# Substitutions in an antibody Fv against PurS

The target is phosphoribosylformylglycinamidine synthase subunit PurS.

Target sequence: MIKMRVYINSKQGIIDPAGKAIRLGLLNLGYNDTKQVNCGKIIDIEFNHDNAEKAKIETKDMCEKLLANPNMENYSFEIIEREAHI

Starting heavy chain (HC) and light chain (LC), each numbered sequentially: VH: EVQLVESGGGLVQPGGSLRLSCVASGLTSNRDLSSWVRQAPGKGLEWVSAITGKGDFTYYSDSVKGRFTISRDSSMNTLYLQMDSLRVEDTAVYFCARQDSSRYGVVFQNQRTLHYWGQGTLVTVSS VL: QSVVTQPPSVSAAPGQKVTISCSGGSFSVFKSDVSWYQQLPGTAPKLLIYDNNQRASGIPDRFSGSKSGTSATLDITGLQTGDEADYYCGTRDRKKDSLVFGGGTKLTVL

In silico complex, binder last:
């Protein structure tokens, strides 16, 4: 079993609507020194196998086909849990 | 200030082995992507290999796959390239290079930008 | 040769503008962002431009990058004799998940 953590963030120069909305809310609450708010997603995926190379290929494919918008978002992923099947 | 210092280059016979090292200083994160890039005399840049900051994933060009092994020791901030079954066409200056982490603290794997470069170490494969 | 094509050389006089192009042999290569590197004679490469058009720290604004369709360009204005170098574009090959450099462009300042 491999647990993969995927990070999805806006590309540089692309408006992050959630971050923008949060910043406006913080300014309305009086946090006037808030310069920038950046939001992202964490997506944890569990695989029914313990093959790191296979998980790398599968996760890359998932990111490029579904998890990230290729025009607006970047992705990264790392193994956060690995258990060999005994 | 980030500095990368390569070592371990030298003269070796075809079929021989050599291990390159790259020691980094001035880094603020160990979550970068580290790469080896080579340049044959009078030629352009050729990417060789990369490893993620945690060492979870390795990447190799087709020209070195199966012969070279990239590794790192994050506790010592050191990157390695083990080169086996060396060929004359592996003769090049080998640069250590790093992709910095983003402002989100991760290195984006859909990007390949080399922010920092070492001075290079010469590997000569010759009879 | 590289699947990423650059002109082998360009030249211009001091103070002039030069444009260096970078184009892929297949669209898969140019679906990724492009970076540009300068290599002065006898030195290691240095990052100029990343994410198509973002200048690296300390790079003057007379260096600019852009990407459109299947090509990218590096523009250098106000040419100086110190700009004489080799210039490389770099991008990700999405299929191989690797870094690919263009063949390089030698800039001569006449």
């Amino acid at each position: 079993m491999i647990k993969m953590r995927v990070y999805i963030n806006s590309k540089q120069g692309i408006i992050d609507p959630a971050g923008k909305a949060i910043r406006l809310g913080l300014l309305n609450l009086g946090y006037n020194d808030t310069k920038q708010v950046n939001c992202g997603k964490i997506i944890d995926i569990e695989f029914n196998h313990d093959n790191a190379e296979k998980a790398k290929i599968e996760t890359k494919d998932m990111c490029e086909k579904l998890l990230a918008n290729p025009n607006m978002e970047n992705y990264s992923f790392e193994i956060i849990e690995r258990e060999a099947h005994i | 200030e980030v500095q990368l210092v390569e070592s371990g280059g030298g003269l070796v016979q075809p079929g021989g082995s050599l291990r390159l090292s790259c020691v980094a200083s001035g880094l603020t994160s160990n979550r970068d992507l580290s790469s080896w890039v080579r340049q044959a005399p009078g030629k352009g840049l050729e990417w060789v290999s990369a490893i993620t900051g945690k060492g979870d994933f390795t990447y190799y060009s087709d020209s070195v796959k199966g012969r070279f092994t990239i590794s790192r020791d994050s506790s010592m901030n050191t990157l390695y390239l083990q080169m086996d079954s060396l060929r004359v066409e592996d003769t090049a200056v080998y640069f250590c290079a790093r992709q910095d982490s983003s402002r989100y603290g991760v290195v984006f794997q859909n990007q390949r930008t080399l922010h920092y470069w070492g001075q290079g170490t010469l590997v000569t494969v010759s009879s | 040769q590289s699947v990423v094509t650059q002109p082998p050389s360009v030249s211009a006089a001091p103070g002039q503008k030069v444009t260096i192009s970078c184009s892929g042999g297949s669209f898969s290569v140019f679906k990724s962002d492009v970076s540009w590197y300068q290599q002065l004679p006898g030195t290691a490469p240095k990052l100029l431009i990343y994410d198509n058009n973002q200048r690296a720290s300390g790079i003057p604004d007379r260096f600019s990058g852009s990407k459109s369709g299947t090509s990218a360009t590096l523009d250098i204005t106000g040419l100086q004799t110190g700009d004489e170098a080799d210039y490389y574009c770099g991008t990700r090959d999405r299929k191989k998940d690797s870094l690919v450099f263009g063949g390089g462009t030698k800039l001569t300042v006449l």

All structures and binding effects here are computed estimates that await experimental testing.

## HC Phe57→Leu and HC Asn110→Tyr

Engineered into the starting design, our first baseline, these substitutions greatly loosen predicted binding. In CDR-H2, HC Phe57 rests against target Met4, Lys56, Phe77 and Ile79. In CDR-H3, HC Asn110 hydrogen-bonds to target Asn74 and the Tyr75 backbone. Leucine offers less surface and tyrosine lacks the compact amide, but the mutant cannot be placed reliably, so its contacts are unknown.

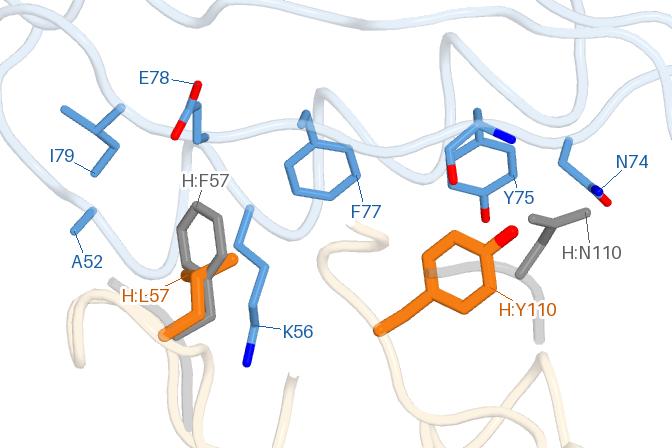
HC Phe57→Leu and Asn110→Tyr overlaid on the baseline pose, with old side chains gray, new ones orange, and target residues, including Asn74 and Phe77, blue. Only one of the repeated predictions is pictured each time, with dashes for its possible hydrogen bonds; the text goes by what most predictions agree on, which may be fewer bonds.

## HC Phe57→Ile and HC Tyr104→His

For this pair, the computed verdict is strongly unfavorable. In the baseline, HC Tyr104 of CDR-H3 lies against target Asn9 and Asn38. Both replacements are smaller and may leave gaps, although no dependable pose emerges to confirm this.

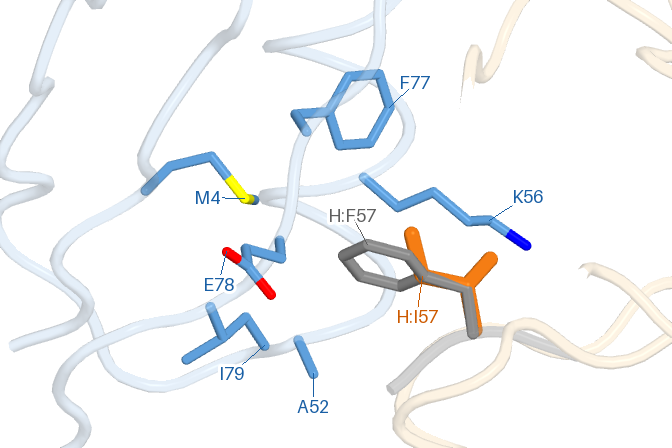
HC Phe57→Ile overlaid on the baseline pose near target Met4, Phe77 and Ile79.

## HC Phe108→Trp and LC Tyr50→Lys

With these substitutions, binding is expected to increase. HC Phe108 in CDR-H3 contacts target Asn9, Asn74 and Tyr75; tryptophan keeps these and also reaches Tyr7 and Ser76. LC position 50, in the framework, makes no lasting contact before or after. The broader ring plausibly covers the target's strands better, though its effect is not isolated. Both substitutions enter the baseline.

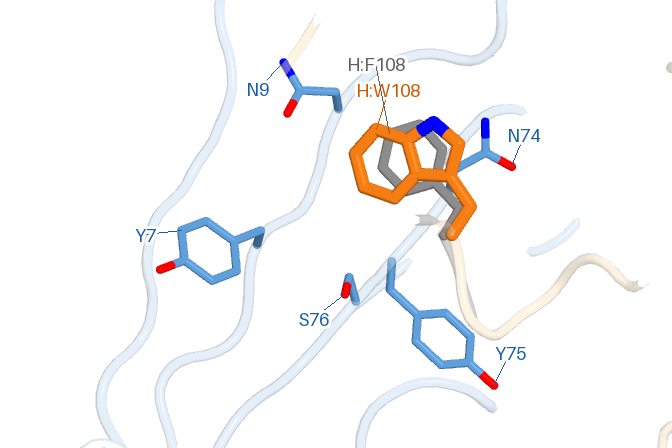
HC Phe108→Trp beside target Tyr7, Asn9, Asn74, Tyr75 and Ser76.

## HC Lys54→Asp and LC Phe30→Trp

Built into the new baseline, this pair weakens predicted binding. HC Lys54 in CDR-H2 forms a salt bridge with target Glu78 and a hydrogen bond to the Ile79 backbone. Aspartate makes neither, perhaps because the glutamate repels it. Nearby, HC Asp56 gains a salt bridge to target Lys56, but HC Phe57 slips off target Met4 and Ile79. Neither ring at LC position 30, in CDR-L1, steadily engages the target.

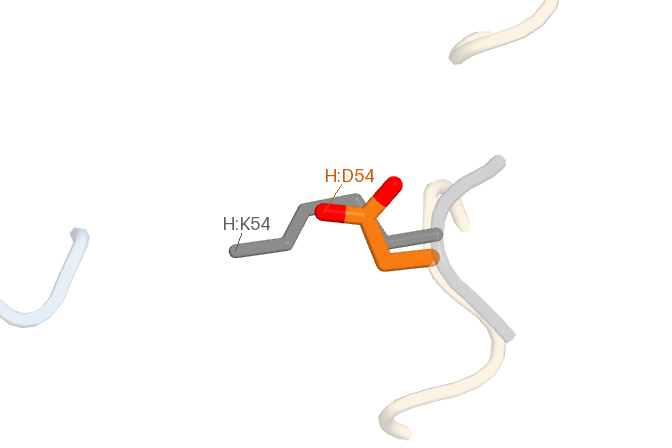
HC Lys54→Asp, with the baseline overlaid on the mutant pose and no target residue close enough to draw.

## LC Phe30→Val and LC Arg92→His

Here the predicted verdict is favorable. LC Arg92 in CDR-L3 pairs with target Glu64 and hydrogen-bonds to Tyr75, but sits near the positive target Lys60. Histidine, mostly neutral, only grazes Glu64 and Tyr75, so relief of repulsion may outweigh the lost bonds.

Meanwhile, LC Arg94 settles against target Glu64 and Pro70, and LC Asp33 against target Lys11, while HC Gln111 loses its hydrogen bond to target Asn74. LC Val30 has no stable contact but could contribute indirectly. Both substitutions are carried forward.

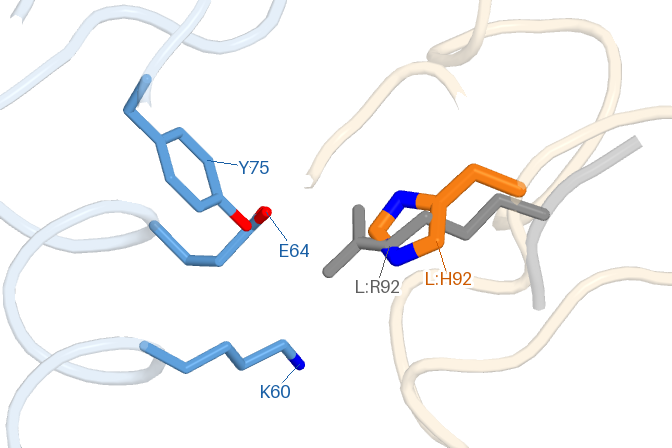
LC Arg92→His beside target Lys60, Glu64 and Tyr75.

## HC Arg31→Tyr and HC Tyr104→Leu

This mutant is expected to bind far more weakly than the updated baseline. In CDR-H1, neutral tyrosine forfeits the salt bridge from HC Arg31 to target Glu78. HC Leu104 merely brushes target Asn9, where the flat ring rested, and HC Val106 leaves target Tyr7 and Ser76. Lost charge pairing and poorer packing may both contribute.

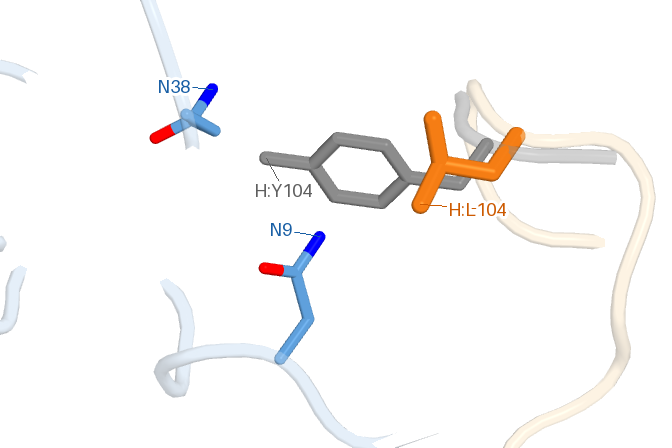
HC Tyr104→Leu near target Asn9 and Asn38.

## HC Phe57→Leu and LC Arg94→Asp

Introduced together, these substitutions sharply loosen modelled binding. HC Leu57 retains target Lys56, Phe77 and Ile79 but falls short of Met4. In CDR-L3, LC Asp94 keeps the backbone hydrogen bond to target Lys60, yet puts a negative charge beside Glu64, probably turning a salt bridge into repulsion.

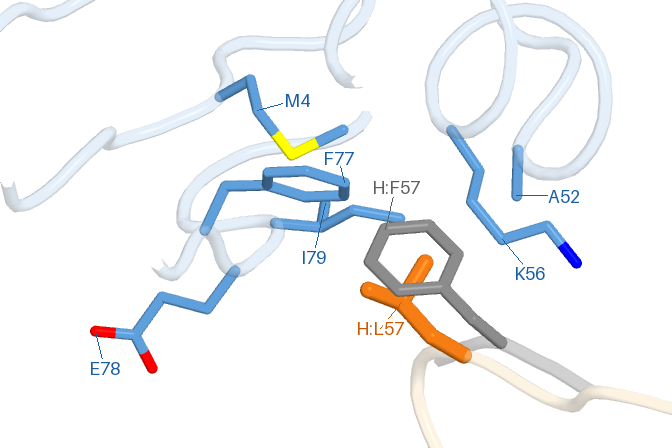
HC Phe57→Leu among target Met4, Lys56, Phe77 and Ile79.

## HC Lys54→Arg and HC Asn110→Tyr

The prediction for this pair is strongly unfavorable. HC Arg54 preserves the salt bridge to target Glu78 but drops the Ile79 backbone bond. HC Tyr110 trades hydrogen bonds with target Glu73, Asn74 and Tyr75 for packing against Lys60, Tyr75 and Phe77. Its bulk may displace the loop, since HC Gln109 also loses its bonds to target Tyr75 and Ser76.

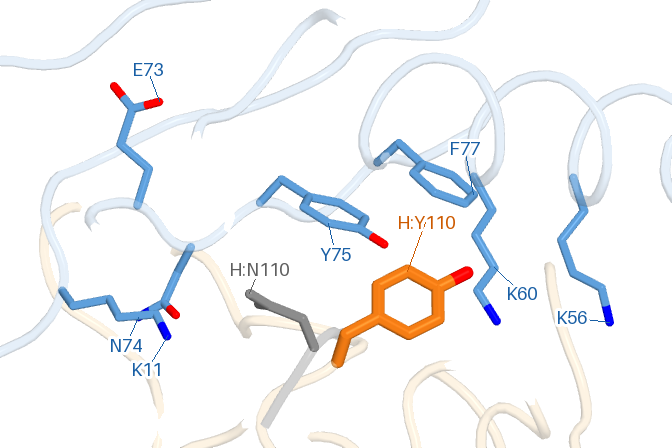
HC Asn110→Tyr near target Lys60, Glu73, Asn74, Tyr75 and Phe77.

## HC Tyr104→Asn and HC Gln109→Pro

With both in place, binding is expected to fall steeply. The short HC Asn104 no longer holds target Asn9. HC Gln109 in CDR-H3 pairs backbone to backbone with target Tyr75 and hydrogen-bonds to Ser76 and Phe77. Proline, which lacks a backbone NH, only leans on Tyr75 and Ser76. Neighboring HC Asn110 also loses its bonds to the target backbone, suggesting that the disruption spreads.

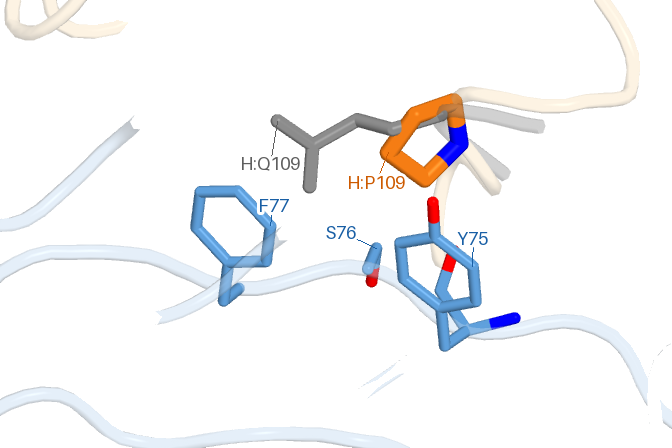
HC Gln109→Pro beside target Tyr75, Ser76 and Phe77.

## HC Tyr59→Phe and HC Tyr104→Arg

Added to the baseline, these substitutions greatly weaken predicted binding. HC position 59 in CDR-H2 contacts target Lys56 with or without its hydroxyl. HC Arg104, however, loses target Asn9, and HC Val107 loses its backbone bond to target Ser76. A flexible, charged side chain may support this loop less well than tyrosine does.

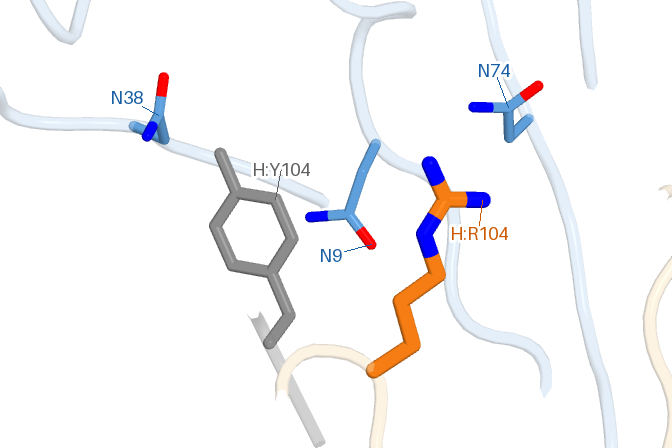
HC Tyr104→Arg near target Asn9, Asn38 and Asn74.

## HC Tyr104→Val and LC Arg94→Asp

For this mutant, the modelled verdict is strongly unfavorable. HC Val104 seems too short to reach target Asn9, and LC Asp94 again sets like charges together at target Glu64. LC Lys31 forms a new salt bridge with that glutamate, apparently too little to compensate.

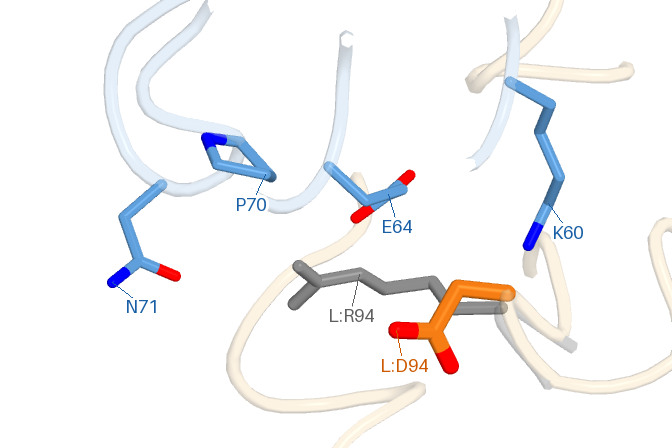
LC Arg94→Asp near target Lys60, Glu64 and Pro70.

## HC Phe57→Glu and HC Arg103→Tyr

Once these substitutions are made, expected binding drops far below the baseline. HC Arg103 in CDR-H3 only skims target Gln12, whereas HC Phe57 occupies a largely hydrophobic patch where burying a carboxylate should be costly. This remains an inference, because the mutant has no trustworthy pose.

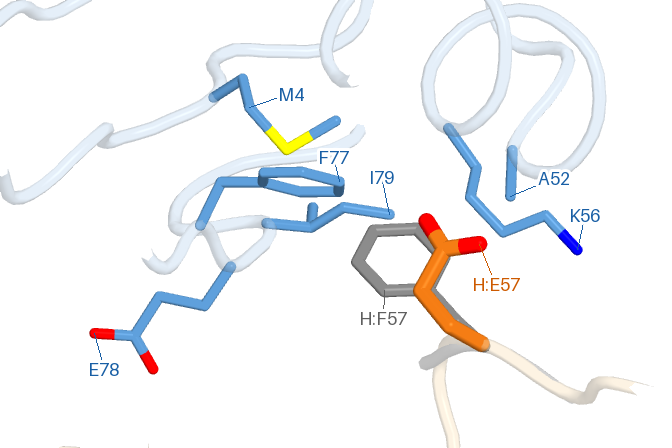
HC Phe57→Glu overlaid on the baseline pose near target Met4, Phe77 and Ile79.

## HC Asp56→Tyr and HC Gln109→Ser

Engineered into the baseline, this pair loosens predicted binding. HC Tyr56 in CDR-H2 still touches target Ile79 but lacks aspartate's hydrogen bond to its backbone. HC Ser109 keeps the backbone pairing with target Tyr75 but loses the hydrogen bonds to Ser76 and Phe77, probably for lack of reach.

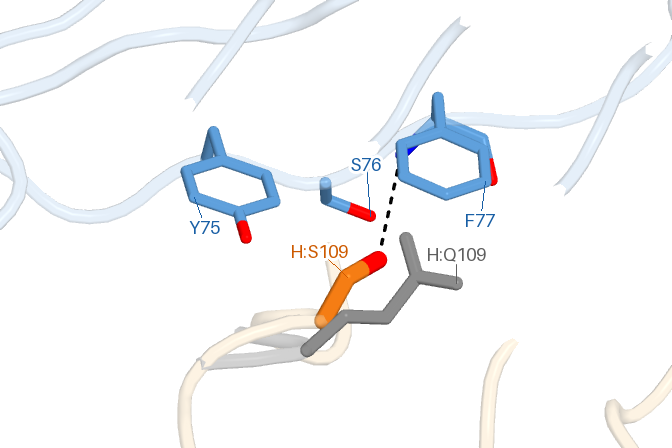
HC Gln109→Ser beside target Tyr75, Ser76 and Phe77.

## HC Arg103→Tyr and HC Trp108→Tyr

The computed verdict on these substitutions is unfavorable. HC position 103 exchanges a glancing contact with target Gln12 for one with Asn38. HC Tyr108 gains a hydrogen bond to target Asn9 but gives up Tyr7 and Ser76, suggesting that broad coverage matters more here than an added polar bond.

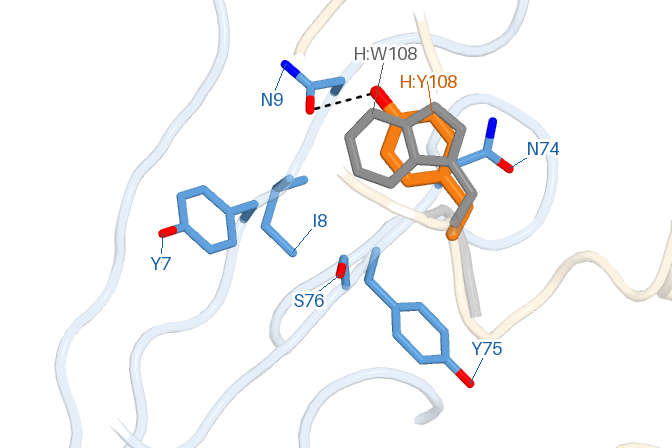
HC Trp108→Tyr beside target Tyr7, Asn9, Asn74 and Ser76.

## HC Arg103→Lys and HC Val107→Phe

In this mutant, binding is expected to decrease. HC Lys103 scarcely meets target Asn38, and HC Phe107 in CDR-H3 keeps valine's backbone bond to target Ser76. HC Gln109 loses its own bond to that serine, but packing grows elsewhere, so the contacts do not clearly explain the result.

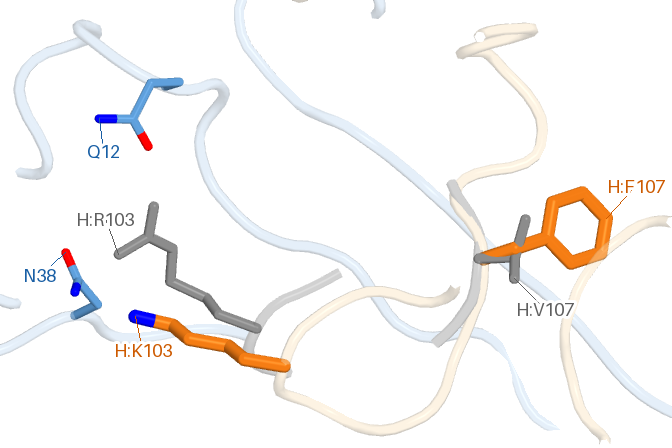
HC Val107→Phe and Arg103→Lys with target Gln12 and Asn38.

## The final design and what the predictions favor

The best design carries HC Phe108→Trp with LC Phe30→Val, Tyr50→Lys and Arg92→His. It is predicted to bind better than the start, with moderate confidence in its interface.

Final sequence: VH: EVQLVESGGGLVQPGGSLRLSCVASGLTSNRDLSSWVRQAPGKGLEWVSAITGKGDFTYYSDSVKGRFTISRDSSMNTLYLQMDSLRVEDTAVYFCARQDSSRYGVVWQNQRTLHYWGQGTLVTVSS VL: QSVVTQPPSVSAAPGQKVTISCSGGSFSVVKSDVSWYQQLPGTAPKLLIKDNNQRASGIPDRFSGSKSGTSATLDITGLQTGDEADYYCGTHDRKKDSLVFGGGTKLTVL

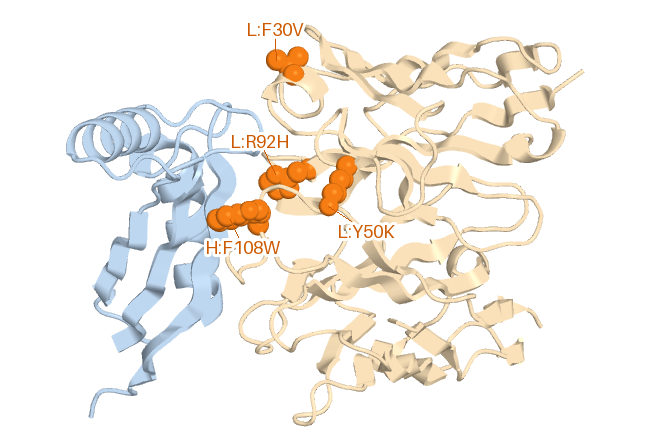
The final complex, with the target pale blue, the binder pale orange and substituted side chains as orange spheres.

Because the substitutions come in pairs, preferences at single positions are inferences. Along the target's strands, the predictions favor large aromatics: HC Phe57 on the patch of Met4, Phe77 and Ile79, HC Tyr104 against Asn9, and HC Trp108 spanning Tyr7 and Ser76. They also favor the amides of HC Gln109 and Asn110, residues that hydrogen-bond along target Glu73 to Phe77.

Around this core, they favor complementary charges: HC Arg31 and Lys54 at target Glu78, and LC Arg94 at target Glu64, with a mostly neutral LC His92 near target Lys60. They argue against shrinking the aromatics or replacing them with charged residues, placing acids beside those glutamates, and interrupting the hydrogen-bonded stretch of CDR-H3 with proline or a bulky ring.